Mutational analysis of a nanobody modelled against GTP cyclohydrolase 1 type 2

The starting design is a 117-residue nanobody that finds no reliable position on its target, GTP cyclohydrolase 1 type 2 from Gammaproteobacteria. All structures and binding outcomes here are computed predictions, with no affinity measurements behind them. Each variant is built on, and compared with, the best design so far, called the incumbent. Residues are numbered sequentially along each chain rather than by an antibody scheme.

Target sequence: MEFKLEIYAPASEVIAIRDALNSAGAGVVGNYDSVISIVKISGFWRPNSKAQPVTGSKGEINFGEEVRIDVRCKKERVQAALDAVRAVHPYEEPAINILPLYNHEFN

Starting nanobody sequence: QVQLVESGGGLVQPGGSLRLSCAASRSLSSFYGTGWYRQAPGKERESVASHNRNSGPKYADSVKGRFTISRDNAKNTVYLQMNSLKPEDTAVYYCTTEYGFYRGSSWGQGTQVTVSS

This is the structural model for those sequences.
């Protein structure tokens, strides 16, 4: 059973994360390794009254850009991939989605 | 993880100046914003100065005209120039970075600034 990992990061961190994923056996497809996809994203956020924003005022809508790194990973490698990414990721608590893939159930 | 290391604190007489430095372990371009907070004994941590990609510098009312935030991208360093220091500026000063998208922030260990009357 395979999973899709979606890892959010600054664009400057893509290569380090690609290599960490590969070292853990994520992104291996047949005779290819280091297989990732990069999705450019932009979005909004607003700190609430209890937030401690570094740069904005509470209640202000902010806008920014980052990337989402997508990779396929066999179930037995998922935890190692997560550990490897967290070791190099600039964020203490990076946003990572872990989605089961049902490709094996359909032809 | 990002490491932030502050330096440049110390003891200074009222009316004096200090320049705080914050060295980051990553390119400053990896952050949406950077800033300085301070915490005096028995008080809550408060924002002093900040800068982000979308707006110019912002300052607490208590330091406007006296403090200036700046950065050197080549050295991955953020600065706080503190002029006309007052005893009420005595605090531990923390460098901080914001990742954006509610991903959180990183904080330094702090540097003590003491303004003795």
């Amino acid at each position: 059973m395979e999973f899709k990992l979606e890892i959010y990061a600054p664009a400057s961190e893509v290569i380090a994360i690609r290599d960490a994923l590969n070292s853990a056996g994520a992104g291996v497809v047949g005779n290819y390794d280091s297989v990732i996809s990069i999705v450019k994203i932009s979005g909004f956020w607003r700190p609430n009254s209890k937030a401690q924003p570094v740069t904005g005022s509470k209640g202000e809508i902010n806008f920014g850009e980052e990337v989402r790194i997508d990779v396929r990973c066999k179930k037995e490698r998922v935890q190692a991939a997560l550990d490897a990414v967290r070791a190099v990721h600039p964020y203490e608590e990076p946003a990572i989605n872990i989605l089961p893939l049902y490709n094996h159930e359909f032809n | 993880q990002v490491q932030l290391v502050e330096s440049g604190g110390g003891l200074v007489q009222p009316g004096g100046s200090l320049r705080l430095s914050c060295a980051a372990s990553r390119s400053l371009s990896s952050f949406y914003g950077t800033g300085w907070y301070r915490q005096a004994p028995g008080k809550e941590r408060e924002s002093v100065a900040s800068h982000n990609r979308n707006s110019g510098p912002k300052y607490a009312d208590s330091v406007k005209g006296r403090f200036t935030i700046s950065r050197d991208n080549a050295k991955n360093t953020v600065y706080l120039q503190m002029n006309s220091l007052k005893p009420e500026d005595t605090a531990v000063y923390y460098c901080t970075t914001e990742y954006g998208f509610y991903r959180g922030s990183s904080w330094g260990q702090g540097t003590q600034v003491t303004v003795s009357s």

The first variant, phenylalanine 101 to tyrosine in the binder's CDR3, is predicted to underperform the starting design. The mutation adds a hydroxyl to the ring, but neither design docks convincingly, so contacts cannot explain the difference. Phe101 stays.

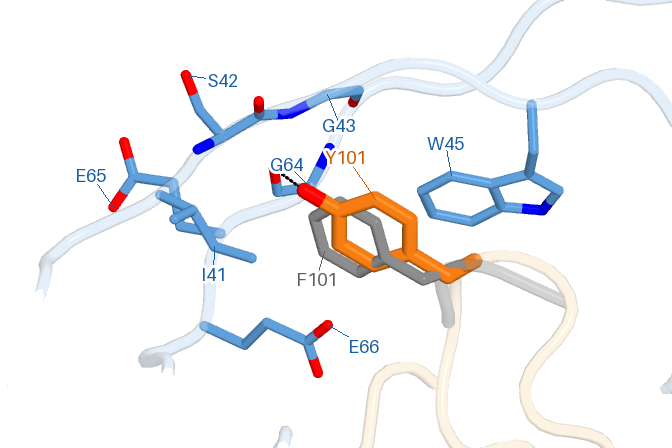
Phenylalanine 101 to tyrosine near target Gly43, Trp45 and Glu66, with the old side chain gray, the new one orange and target residues blue. Here and below, any dashes link polar atoms that lie close in one sampled model; the text follows the consensus of the predictions, so the two can differ.

Introducing glycine 100 to proline into CDR3 increases predicted affinity. A defined pose now emerges, with Pro100 lying against target Trp45. Proline restricts the backbone and offers a nonpolar ring to the indole, and either property could help settle the loop. This variant becomes the incumbent.

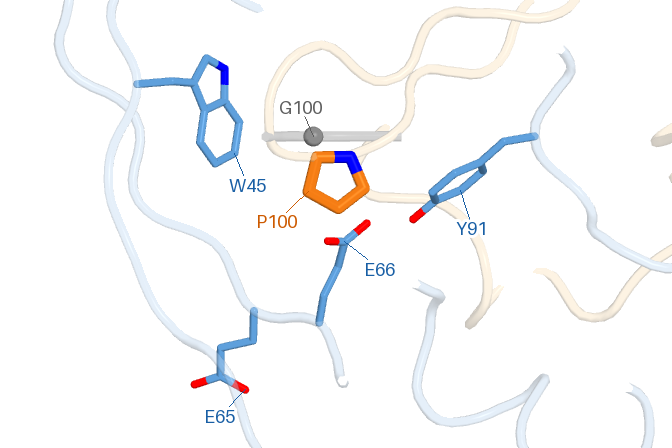
Glycine 100 to proline, with target Trp45, Glu65, Glu66 and Tyr91.

Glycine 33 to alanine, in CDR1, has little effect on modelled binding. The glycine only grazes target Thr55, whereas the new methyl group rests on target Val54. Binder Tyr37 moves its hydrogen bond from the backbone of Val54 to that of target Pro53 and packs against Val54. Binder Ser47 gains a bond to the Val54 backbone, while binder Asn52 loses its bonds to Thr55. These exchanges appear to cancel, and the incumbent stands.

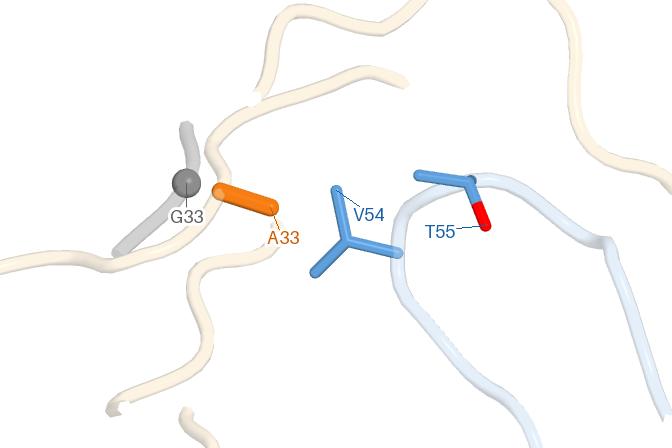
Glycine 33 to alanine, with target Val54 and Thr55.

The variant combining glycine 33 to aspartate with tyrosine 102 to tryptophan, in CDR3, falls short of the incumbent in predicted binding. The defined pose disappears, including the packing of binder Tyr102 against target Trp45, Pro47 and Pro53. A charge near the nonpolar Val54 or a larger ring at 102 could be responsible, and neither mutation is kept.

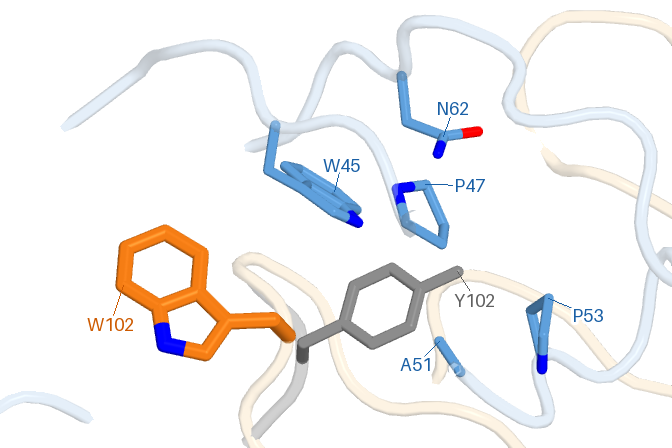
Tyrosine 102 to tryptophan, with target Trp45, Pro47 and Pro53.

Introducing glycine 33 to alanine together with tyrosine 99 to phenylalanine, in CDR3, raises predicted affinity. Ala33 brings the same rearrangement around target Val54 as before. Phe99 keeps the tyrosine's contacts with target Pro90 and Tyr91 and adds Pro10, a largely nonpolar patch that plausibly suits a ring without a hydroxyl. Since Ala33 alone is neutral, the gain probably comes from Phe99, although it may need the alanine. Both are carried forward.

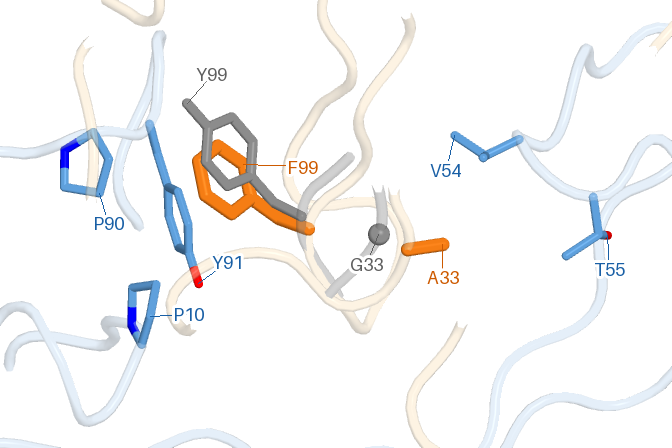
Tyrosine 99 to phenylalanine and glycine 33 to alanine, with target Pro10, Val54, Thr55, Pro90 and Tyr91.

Serine 50 to arginine in CDR2, paired with phenylalanine 99 to glutamine, greatly weakens predicted binding. No reliable pose remains. The small Ser50 had fitted against target Val54 and Thr55, where arginine may lack room, and glutamine puts a polar amide in place of the ring on the proline-rich patch. Their effects cannot be separated, and both are discarded.

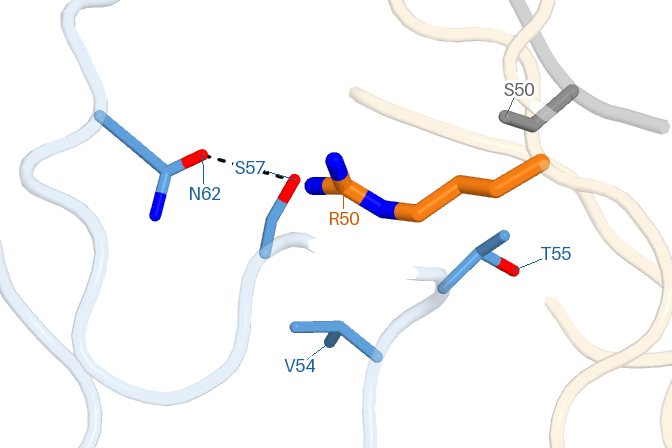
Serine 50 to arginine, with target Val54, Thr55, Ser57 and Asn62.

The tyrosine 102 to glycine variant outperforms the incumbent in modelled binding. By this stage Tyr102 only brushes target Trp45, as does the glycine. Binder Arg103 gains packing against target Glu66, while binder Tyr32 loses a hydrogen bond to target Asn62. Removing an underused ring may let CDR3 settle more comfortably. Gly102 joins the incumbent.

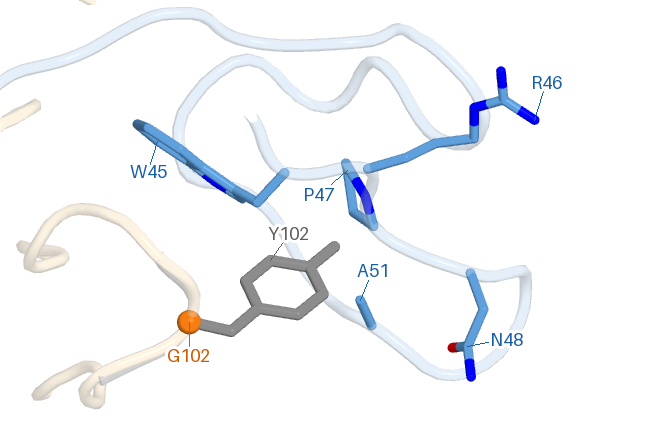
Tyrosine 102 to glycine, with target Trp45, Arg46 and Pro47.

Introducing glycine 35 to valine, at the end of CDR1, sharply lowers predicted affinity. The glycine makes only glancing contact with target Val54, while valine presses on Thr55. Although contacts form elsewhere, binder Tyr37 loses its packing on Val54, and binder Ser47 its hydrogen bonds to the Val54 and Thr55 backbone. The branched side chain seems to take space that this target loop needs. Gly35 stays.

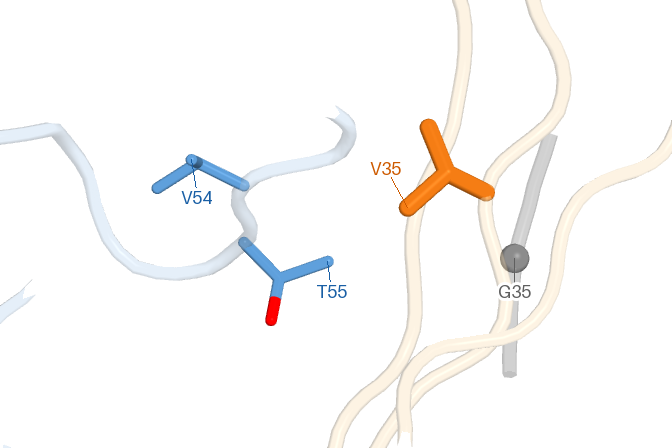
Glycine 35 to valine, with target Val54 and Thr55.

Threonine 34 to methionine, also in CDR1, makes no appreciable difference to predicted binding. Both residues scarcely reach target Val54, so the longer side chain apparently finds nothing more to engage. It is not adopted.

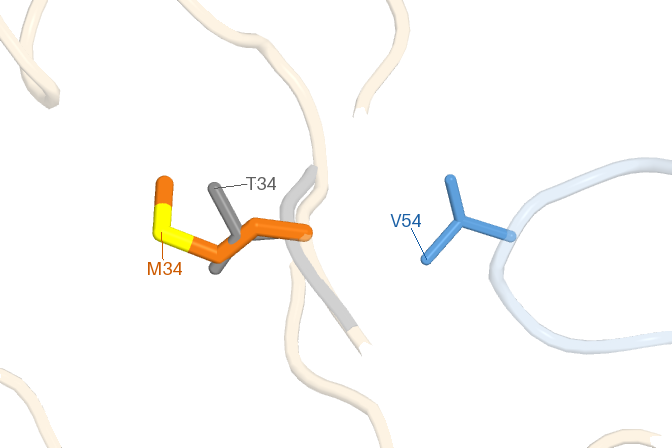
Threonine 34 to methionine, with target Val54.

The phenylalanine 101 to tryptophan variant is predicted to bind far less well than the incumbent. Phe101 lies across target Gly43, Trp45, Gly64, Glu65 and Glu66, where the glycines leave a flat strand surface for a ring. Tryptophan extends to Ile41 and Ser42, but binder Ser47 loses its bonds to the Val54 and Thr55 backbone, and binder Arg103 leaves target Tyr8. The larger ring may shift the whole nanobody. With the earlier tyrosine result, this suggests little tolerance for additions to Phe101, which is retained.

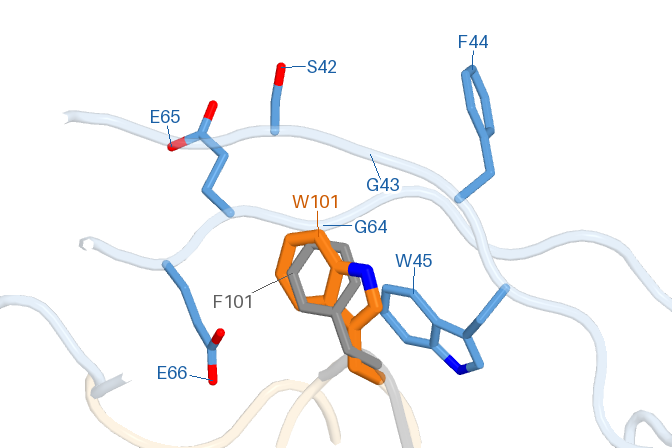
Phenylalanine 101 to tryptophan, with target Gly43, Trp45, Gly64 and Glu66.

Introducing serine 105 to threonine into CDR3 leaves predicted affinity essentially unchanged. Serine has no stable contact with the target, and threonine merely skims target Gln52, consistent with a peripheral position. The incumbent stands.

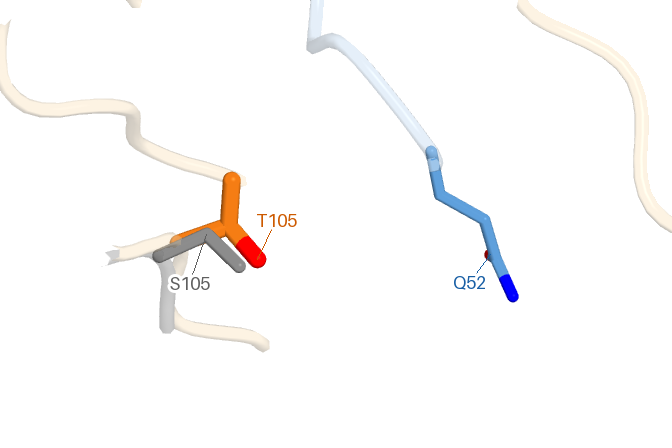
Serine 105 to threonine, with target Gln52.

Asparagine 52 to threonine, in CDR2, improves modelled binding. Both residues make only marginal contact with target Thr55, and binder Arg103 loses its packing on target Glu66, so the contacts do not account for the gain. Thr52 is carried forward.

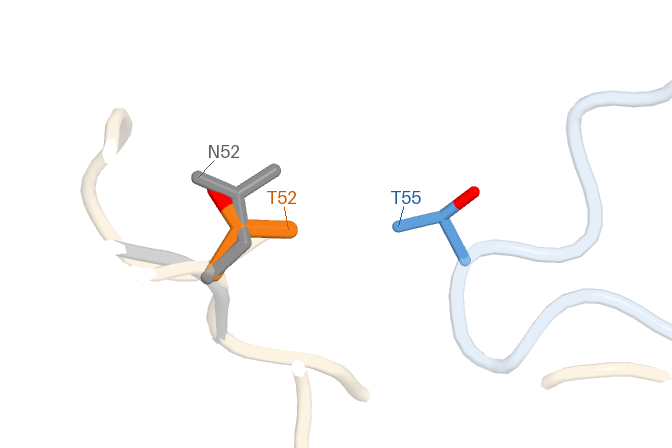
Asparagine 52 to threonine, with target Thr55.

The variant combining threonine 34 to methionine with serine 105 to threonine parallels the new incumbent in predicted binding. Met34 and Thr105 again just reach target Val54 and Gln52, respectively, and binder Thr96 loses its packing on Val54. Pairing these marginal contacts yields no benefit, and neither mutation is kept.

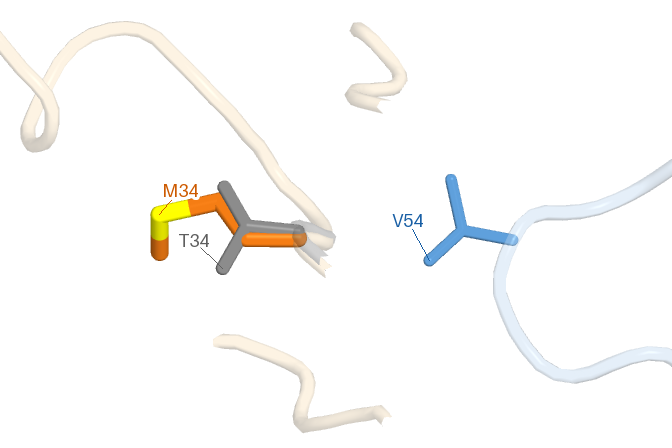
Threonine 34 to methionine, with target Val54.

Introducing glutamate 98 to tyrosine and phenylalanine 101 to histidine into CDR3 greatly decreases predicted affinity. Tyr98 packs against target Trp45, Pro53 and Val54 and hydrogen-bonds to Trp45, but gives up the glutamate's bond to the Val54 backbone. The smaller, more polar His101 keeps much of the phenylalanine's footprint and bonds to the backbone of target Gly64. Meanwhile binder Ser47, Ser50 and Lys58 lose contacts with Val54 or Thr55. A loosened hold on that loop may explain the result, though neither mutation can be singled out. Both are discarded.

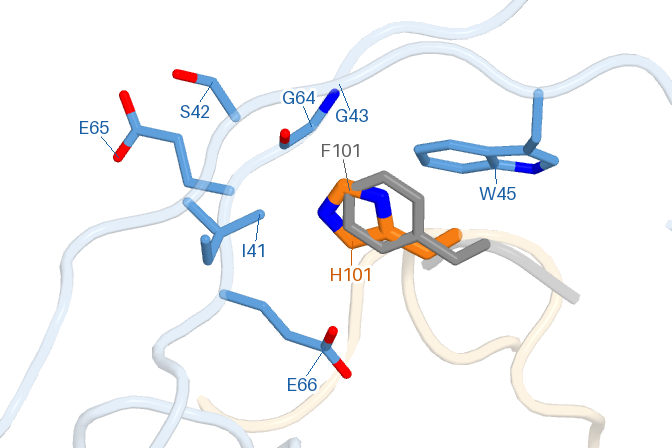
Phenylalanine 101 to histidine, with target Gly43, Trp45, Gly64 and Glu66.

Serine 105 to threonine, alone on this incumbent, has no clear effect on predicted binding. The faint contact with target Gln52 returns, and binder Thr96 again parts from target Val54 at no evident cost. Ser105 stays.

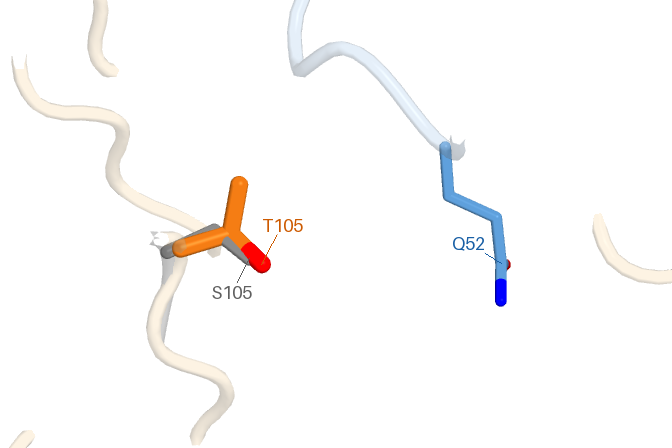
Serine 105 to threonine, with target Gln52.

The threonine 34 to methionine variant, on the same background, matches the incumbent in modelled binding. Like threonine, methionine hardly meets target Val54, and it is not retained.

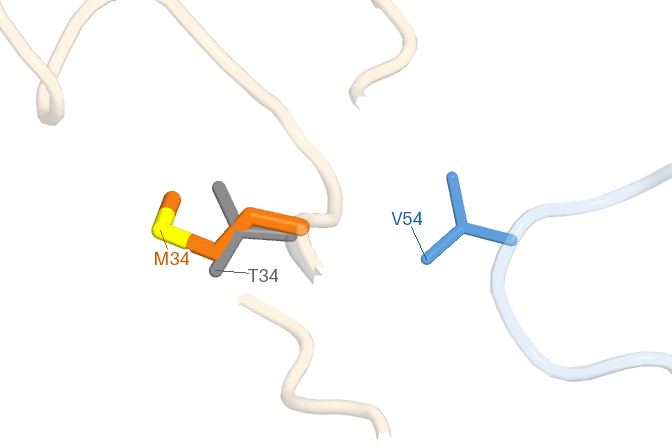
Threonine 34 to methionine, with target Val54.

Introducing glutamate 98 to phenylalanine greatly reduces predicted affinity. The ring packs against target Pro53 and Val54 but cannot replace the glutamate's hydrogen bond to the Val54 backbone. Binder Ser47 also loses its bond to that backbone, and binder Tyr37 and Ser50 their packing on Val54, despite new contacts elsewhere. The lost bond and added bulk could both contribute, as they could with Tyr98. Glu98 stays.

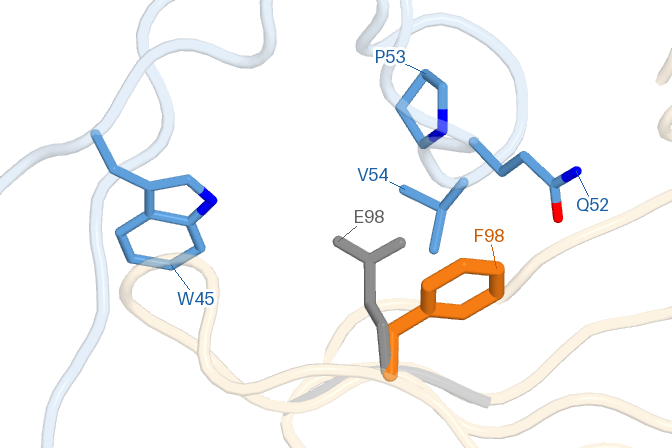
Glutamate 98 to phenylalanine, with target Trp45, Pro53 and Val54.

The best design overall is therefore the incumbent carrying Ala33, Thr52, Phe99, Pro100 and Gly102. It is predicted to bind far better than the starting design, although its modelled interface is only moderately certain.

Final nanobody sequence: QVQLVESGGGLVQPGGSLRLSCAASRSLSSFYATGWYRQAPGKERESVASHTRNSGPKYADSVKGRFTISRDNAKNTVYLQMNSLKPEDTAVYYCTTEFPFGRGSSWGQGTQVTVSS

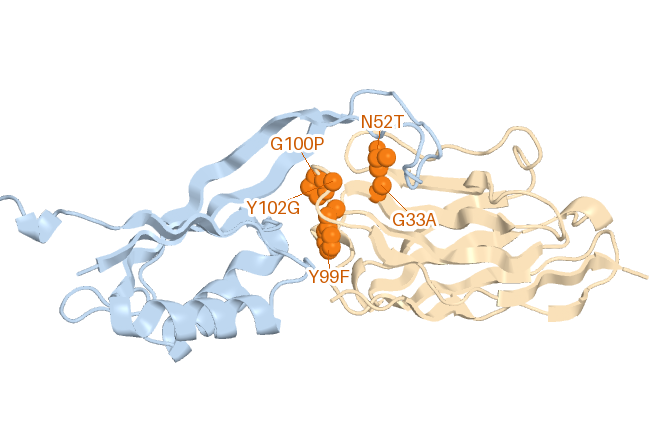
The final complex, with the target pale blue, the binder pale orange and side chains that differ from the start as orange spheres.

The predictions favor a binder that combines well-sized nonpolar rings with a close hold on the target's Pro53 to Thr55 loop. In CDR3, they favor phenylalanine at 99 against target Pro10, Pro90 and Tyr91, proline at 100 against Trp45, and phenylalanine at 101 across Gly43 and Gly64, followed by glycine at 102. Around target Val54, they favor small binder residues, Ala33, Gly35 and Ser50, together with hydrogen bonds from binder Tyr37, Ser47, Glu98 and Lys58 to the loop's backbone. Binder Arg26 and Arg103 form salt bridges with target Glu13 and Glu66, though neither is tested by mutation. Threonine is preferred at binder position 52 for no evident structural reason, while the mutations tried at 34 and 105 matter little.

The models argue against valine at binder position 35, aromatic rings at 98, and tyrosine or tryptophan at 101. Aspartate at 33, arginine at 50, glutamine at 99, histidine at 101 and tryptophan at 102 are suspect, but appear only in pairs. Above all, the predictions favor leaving the Val54 loop undisturbed, since each large setback that retains a pose weakens the hold there, whatever contacts it adds elsewhere.